The binder covers a patch of its target, a barstar family protein from Actinomycetes, made of short strands, the loop that joins them and the edges of nearby helices. The patch offers aliphatic and aromatic side chains, exposed backbone and a few acidic groups.

The target sequence is: MWLALVRDSGCGPSRPVQPPGRTFHLDGRHATEAAGFWCALGEAVNGPGGYFGCNLDALDDCLGGGFGATAPFTLAWHASHVARRHLGNLISPWDGRFHNYFDKILKVFADHRIEVLLR

The starting design, a 74-residue minibinder, is: HPPLSKEERLFFNTLNEASLKLQDEYGIHDIPITMKERKQIMKEYLKGFKISPRAGYEYVVKMLRKLIERARAQ

Here is the predicted structure of the unmutated complex.
């Protein structure tokens, strides 16, 4: 069922490639947990019901190309403090320590030349 | 950093999913875990995973919850 939702006509490799330089608007007001953030990002990039990752590995894959947006692009992240405060922390396998999830998201975007505007 | 095995990636993804659930449930920002506790959590994960991946996840949640509740009782 939800795999079919991810493959809705607005998503996937068969879509026309969007040019670089686009600005996408992420509504951060409801990003109080990971699922909320990923839903908001998917809507920002690919419209209602859209998909643009469900974890950091998936985001990295999506930013590699072919998923509706071409790097570099700009992400205007509205109400970004919600995610910063509420997403929690991830355990690193390398040092066993917790790292802020919000900061890890920003790093993945930066690694792919995405300018993120925190508003 | 050396690459993680498939089993290690699966365990850490499961651990983080469970950890995030409990961070949200308890309104906290991390769950301090010693190396000894992490090893014990992996043992519980493997025990549950022999039944199913979901059981592995649920055993990890159960173990992390015990650690949180024990710390709060102190």
């Amino acid at each position: 069922m939800w795999l079919a939702l991810v493959r809705d006509s607005g998503c996937g490799p068969s879509r026309p490639v969007q040019p670089p330089g686009r600005t996408f608007h992420l509504d951060g007001r409801h990003a109080t947990e990971a699922a909320g953030f990923w839903c908001a990002l998917g809507e920002a990039v690919n419209g209602p019901g859209g998909y643009f990752g469900c974890n950091l590995d998936a985001l990295d894959d999506c930013l590699g190309g072919g998923f509706g947006a071409t790097a570099p692009f700009t992400l205007a992240w509205h109400a970004s403090h919600v995610a910063r405060r509420h997403l929690g922390n991830l355990i690193s396998p390398w040092d066993g320590r917790f790292h802020n999830y919000f900061d890890k998201i920003l790093k993945v975007f930066a690694d792919h030349r995405i300018e993120v505007l925190l508003r | 950093h050396p690459p993680l095995s498939k089993e290690e990636r699966l365990f850490f993804n499961t651990l983080n999913e469970a950890s995030l659930k409990l961070q949200d449930e308890y309104g906290i920002h991390d769950i301090p875990i010693t190396m000894k506790e992490r090893k014990q959590i992996m043992k519980e994960y493997l025990k549950g995973f022999k039944i199913s991946p979901r059981a592995g996840y649920e055993y990890v949640v159960k173990m992390l919850r015990k650690l949180i509740e024990r710390a709060r009782a102190q």

All structures and outcomes here are predictions from a model, and none has been checked by experiment. Each round makes one substitution in the template, the best design so far.

## Round 1: Q23→M

Binder Q23, in helix 1, hydrogen-bonds to the backbone of target N89. Can methionine, of similar length, take its place?

The variant ranks far worse, and the model cannot place it reliably. Methionine has no amide, so the lost hydrogen bond is the likely cause.

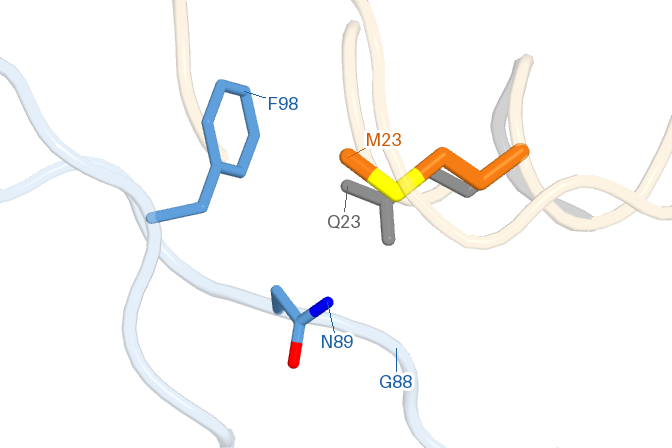
Q23→M laid onto the template's pose near target G88, N89 and F98, with the old side chain gray, the new one orange and target residues blue. In every panel, a dashed line is a polar contact in that particular model; the text goes by what most predictions agree on, which may be fewer bonds.

## Round 2: D30→Y

Binder D30 sits in a loop against target F98. What happens when tyrosine offers that ring an aromatic partner?

The substitution is predicted to destabilize the complex greatly, leaving no dependable arrangement. The loop may lack room for a ring, or may need aspartate to hold its shape.

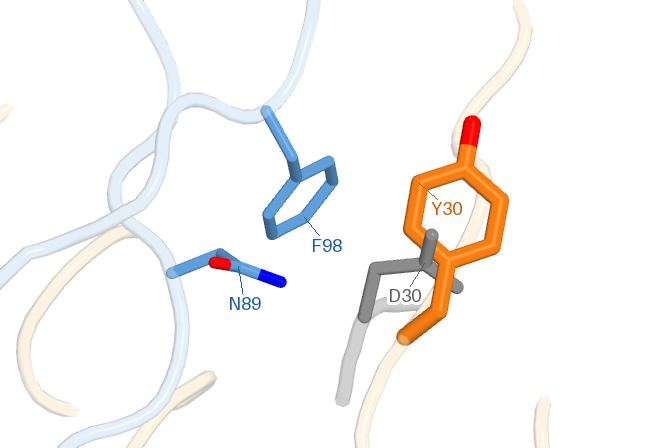
D30→Y overlaid on the template's pose, beside target N89 and F98.

## Round 3: L20→T

From helix 1, binder L20 rests against target G88, L90 and Y101. How does the smaller threonine fare?

It ranks far worse, with the binder's position uncertain. Threonine is more polar and less suited to helices, and probably cannot fill this hydrophobic site.

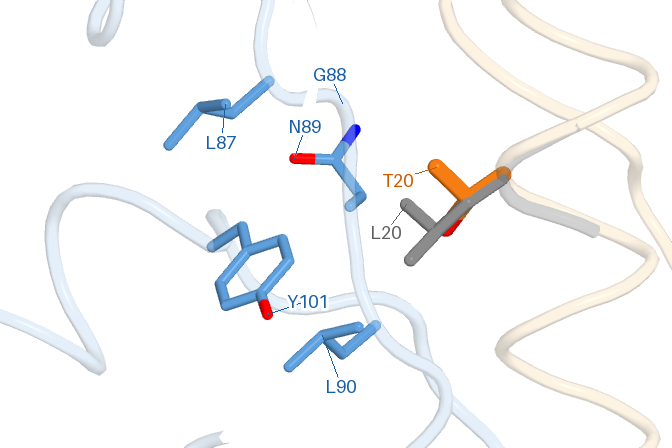
L20→T on the template's pose, with target G88, L90 and Y101.

## Round 4: N16→D

Binder N16, in helix 1, touches target L90 and hydrogen-bonds to the backbone of target I91. Will aspartate, nearly identical in shape, do the same job?

The design ranks much worse and has no convincing docked structure. Aspartate cannot donate a side-chain hydrogen bond and brings charge to a greasy surface, so it plausibly spoils a precise polar fit.

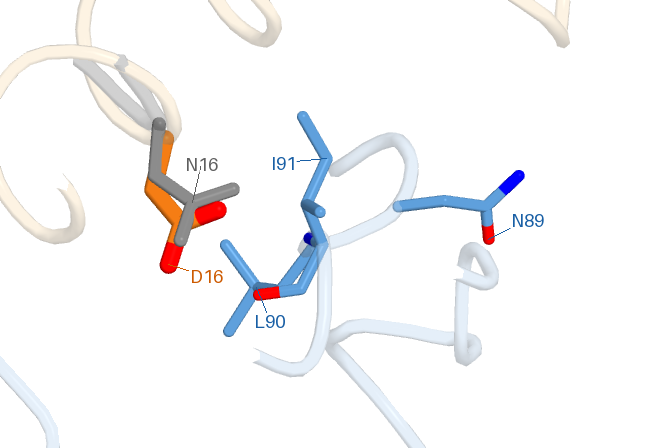
N16→D superimposed on the template's pose, by target N89, L90 and I91.

## Round 5: L15→F

Binder L15, in helix 1, meets target I91. What does a larger hydrophobic side chain do here?

Phenylalanine is predicted to destabilize the complex severely, and no clear binding mode emerges. Its rigid ring may not fit the space that leucine occupies.

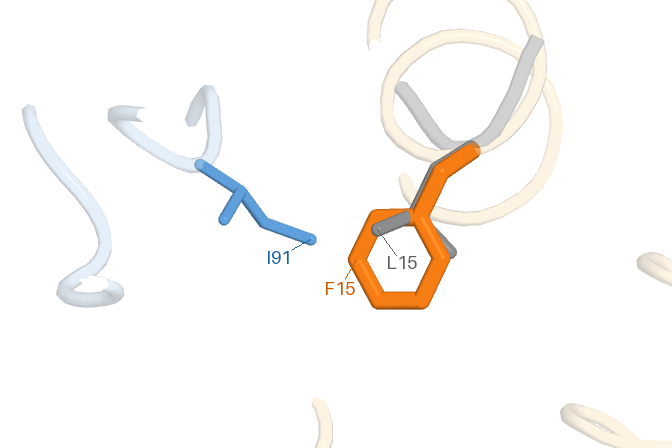
L15→F on the template's pose, next to target I91.

## Round 6: L4→Y

In the binder's N-terminal loop, L4 lies against target P93 and W94. Does tyrosine suit these two rings?

This variant ranks far worse and cannot be positioned with confidence. Aromatics often stack on proline and tryptophan, but the geometry here seems to prefer leucine.

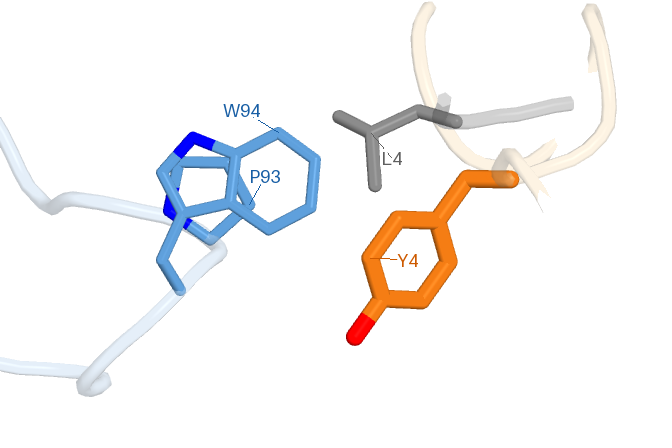
L4→Y overlaid on the template's pose, with target P93 and W94.

## Round 7: I31→V

Binder loop residue I31 only grazes target F98. Does trimming one carbon matter?

The trimmed design ranks far worse, and its placement is unreliable. So faint a contact does not explain so large an effect.

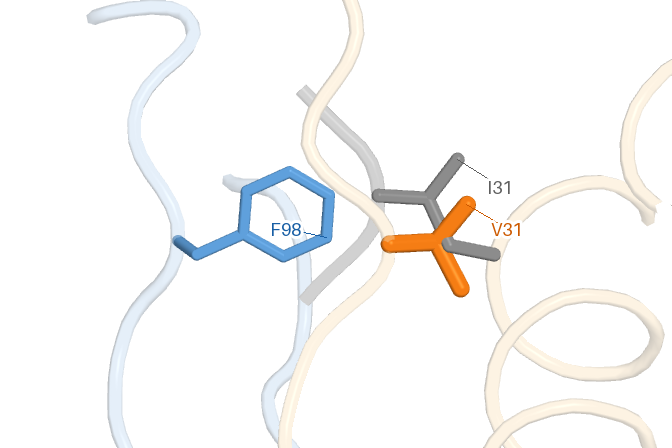
I31→V beside target F98.

## Round 8: N16→Q

Binder N16 contacts target L90 and the backbone of target I91. What if its amide is kept but extended by one carbon?

Glutamine ranks much worse, with no trustworthy structure for the complex. Together with aspartate, this suggests that the site needs both the amide and asparagine's exact reach.

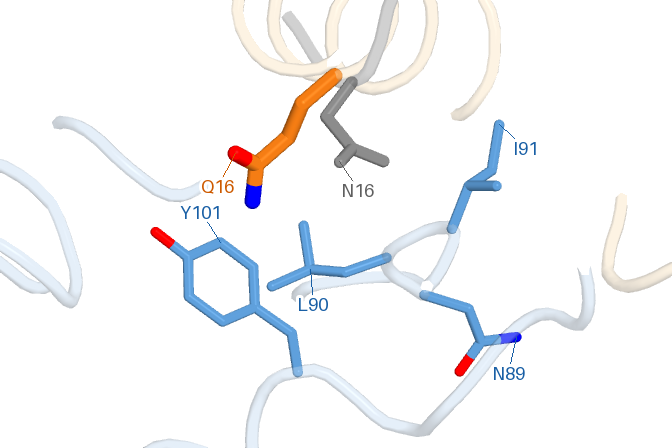
N16→Q on the template's pose, among target N89, L90, I91 and Y101.

## Round 9: H29→S

Binder H29, in the loop after helix 1, hydrogen-bonds through its backbone to target N89. What follows when serine replaces the ring?

The design ranks far better and becomes the template. S29 keeps the backbone bond, and binder I31 now settles against target F98. A small side chain may let the loop sit closer to the target.

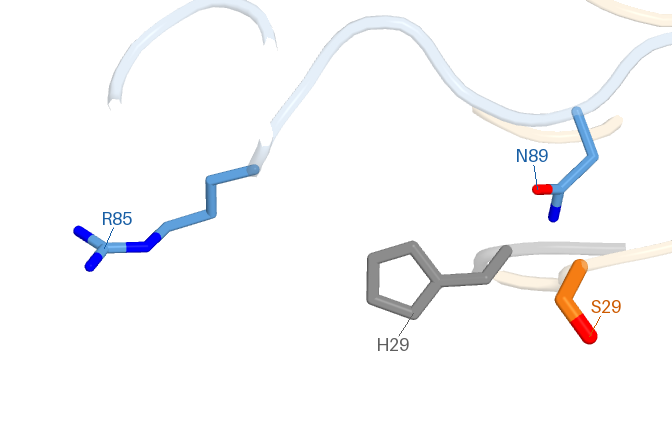
H29→S with target R85 and N89.

## Round 10: D24→R

Binder D24, in helix 1, has no lasting contact with the target. Does reversing its charge make a difference?

Arginine is predicted to stabilize the complex and joins S29 in the template. R24 lies against target E33 and forms a salt bridge with it, while binder R38 gains a hydrogen bond to the backbone of target S92. The likely benefit is a long, positive side chain reaching an acid that aspartate would repel.

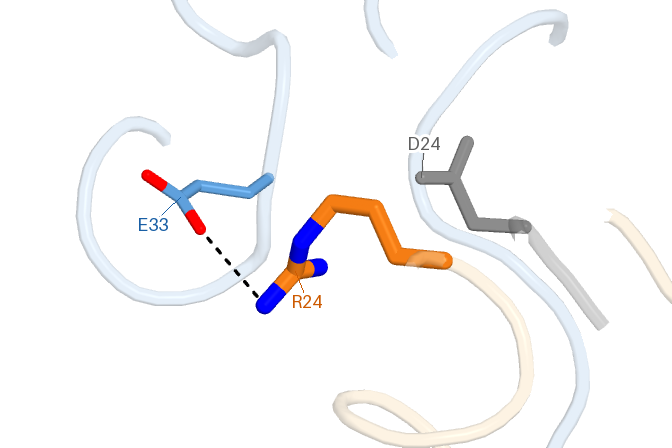
D24→R with target E33.

## Round 11: S19→F

Binder S19, in helix 1, lightly brushes target N89 and F98. What comes of putting phenylalanine there?

The result ranks far worse than the template, with no settled position on the target. There is probably too little space between helix and target for a ring.

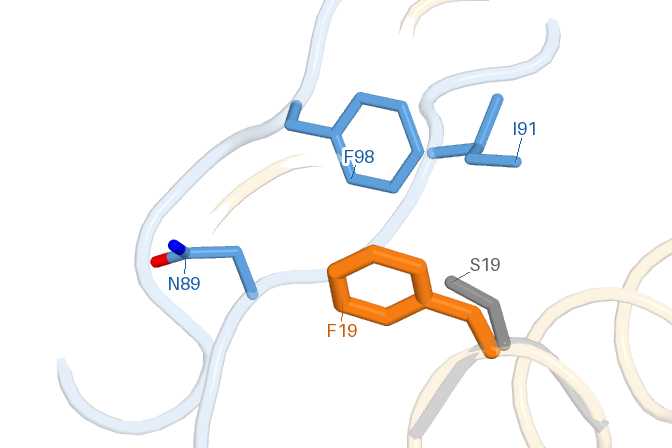
S19→F laid onto the template's pose, near target N89, I91 and F98.

## Round 12: R9→V

Binder R9, early in helix 1, forms a salt bridge with target D57. How does the complex respond to valine?

A large destabilization is predicted, and the docking becomes uncertain. Valine cannot pair with the acid and is a poorer helix former, and either could contribute.

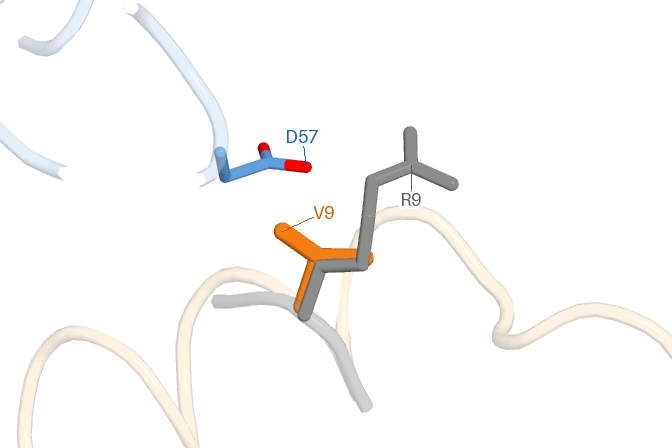
R9→V on the template's pose, beside target D57.

## Round 13: R38→E

From helix 2, binder R38 hydrogen-bonds to the backbone of target S92. Does glutamate suit this spot?

It ranks far worse, and the model finds no reliable fit. Beyond removing that bond, glutamate may put a negative charge near backbone carbonyls and nonpolar groups that cannot compensate for it.

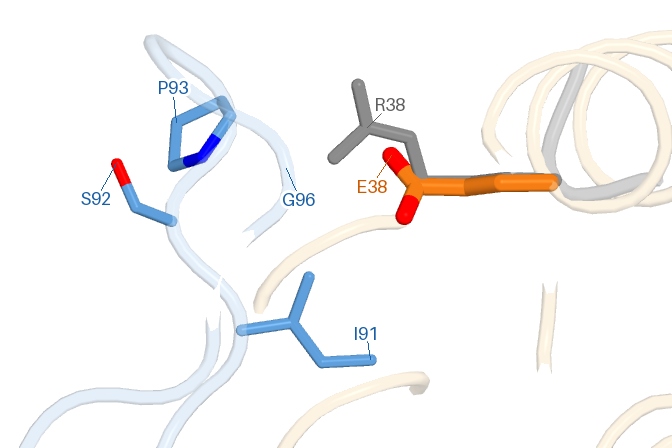
R38→E overlaid on the template's pose, with target I91, S92, P93 and G96.

## Round 14: E17→W

Binder E17, in helix 1, makes no consistent target contact. What does the broad ring of tryptophan bring?

The variant ranks much worse and lacks a well-defined placement. The contacts do not say why, though crowding or the loss of a useful charge is possible.

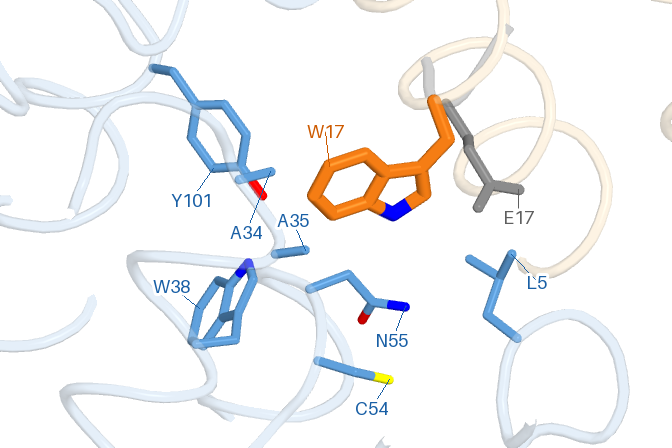
E17→W on the template's pose, with target residues including A34, W38, N55 and Y101.

## Round 15: R38→I

Binder R38 still hydrogen-bonds to the backbone of target S92. What happens with isoleucine, which is branched and nonpolar?

The design ranks better, and I38 is carried forward. It only skims target I91 and G96, but contacts appear elsewhere: binder N16 with target I91, binder I33 with target F98, and binder M35 with target D95. The arginine's bond is evidently dispensable, which points to charge as glutamate's problem. A compact nonpolar residue may let its neighbours close in.

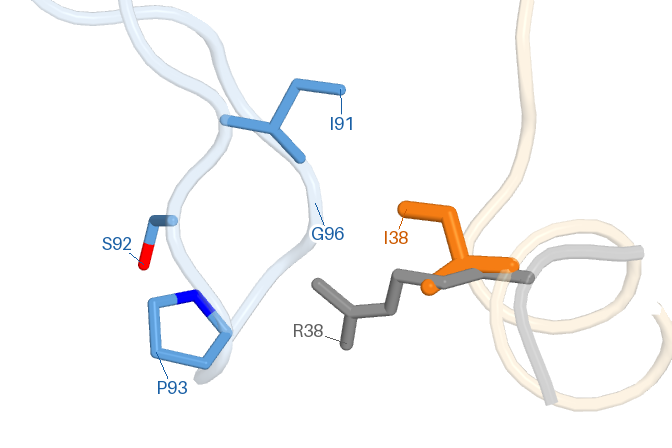
R38→I with target I91, S92, P93 and G96.

## Round 16: I33→R

Binder loop residue I33 now leans on target F98. How does arginine, long and charged, compare?

It is predicted to destabilize the complex greatly. R33 still touches target F98 and adds a hydrogen bond to the backbone of target G96. However, binder N13 loses its hydrogen bond to target D57, and binder M35 leaves target D95. Accommodating arginine may shift the binder, costing more than the new bond returns.

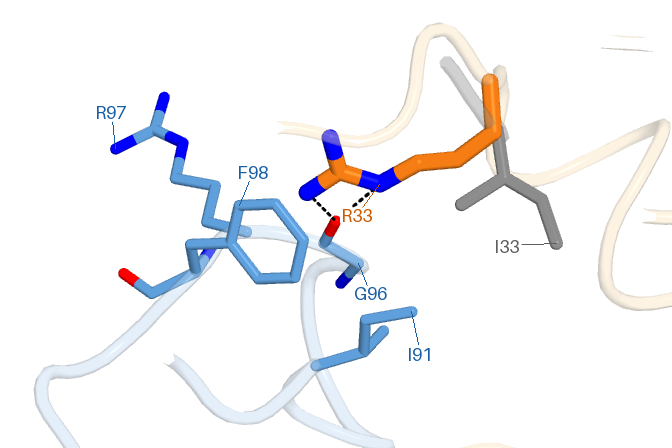
I33→R with target I91, G96, R97 and F98.

## Round 17: L10→R

Binder L10, in helix 1, has no persistent partner on the target. What does a positive charge do here?

The ranking is essentially unchanged, and the template keeps leucine. R10 finds no regular partner either, presumably because this position faces solvent.

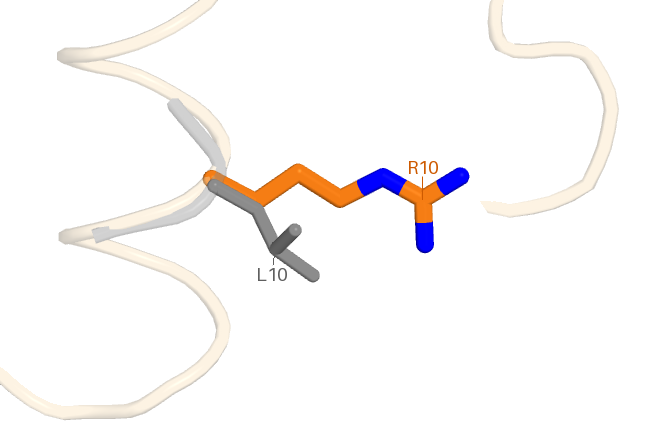
L10→R, with no target residue near enough to draw.

## The design and its target

The best design overall carries D24→R + H29→S + R38→I and ranks far better than the start, with a confidently predicted interface.

Its sequence is: HPPLSKEERLFFNTLNEASLKLQREYGISDIPITMKEIKQIMKEYLKGFKISPRAGYEYVVKMLRKLIERARAQ

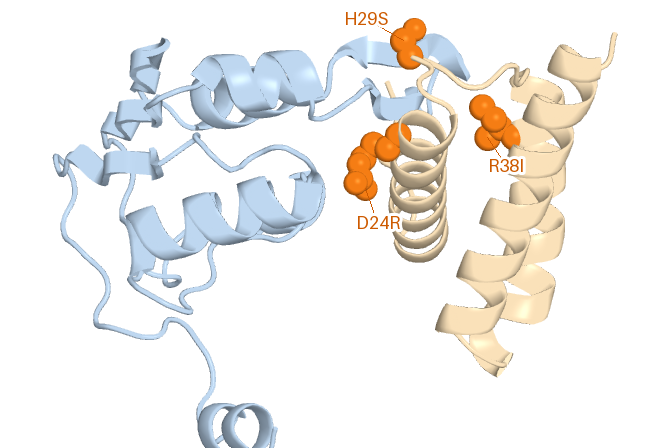
The whole final complex, with the target pale blue, the binder pale orange and side chains that differ from the start as orange spheres.

The predictions favor a binder helix fitted closely to the target strand around N89 to I91. Binder N16 and Q23 supply amides to its backbone, while leucines at binder positions 15 and 20 cover target I91, L90 and Y101. Binder H1, P2, L4 and F12 cover the target loop at P93 and W94. The target's acids favor complementary partners: binder R24 for target E33, and binder R9 and N13 near target D57, although only N13 holds that contact in the final model.

In the binder's connecting loop, the predictions favor a small serine at 29, with D30, I31 and I33 gathered on target F98. In helix 2, binder M35 meets target D95, and nonpolar isoleucine is preferred at binder position 38.

On the binder, the predictions argue against large rings at 4, 15, 17, 19 and 30, against shortening 9, 20 or 31, and against altering the amides at 16 and 23. They also disfavor arginine at 33 and an acid at 38. This target appears to reward an added hydrogen bond only when the surrounding fit is preserved.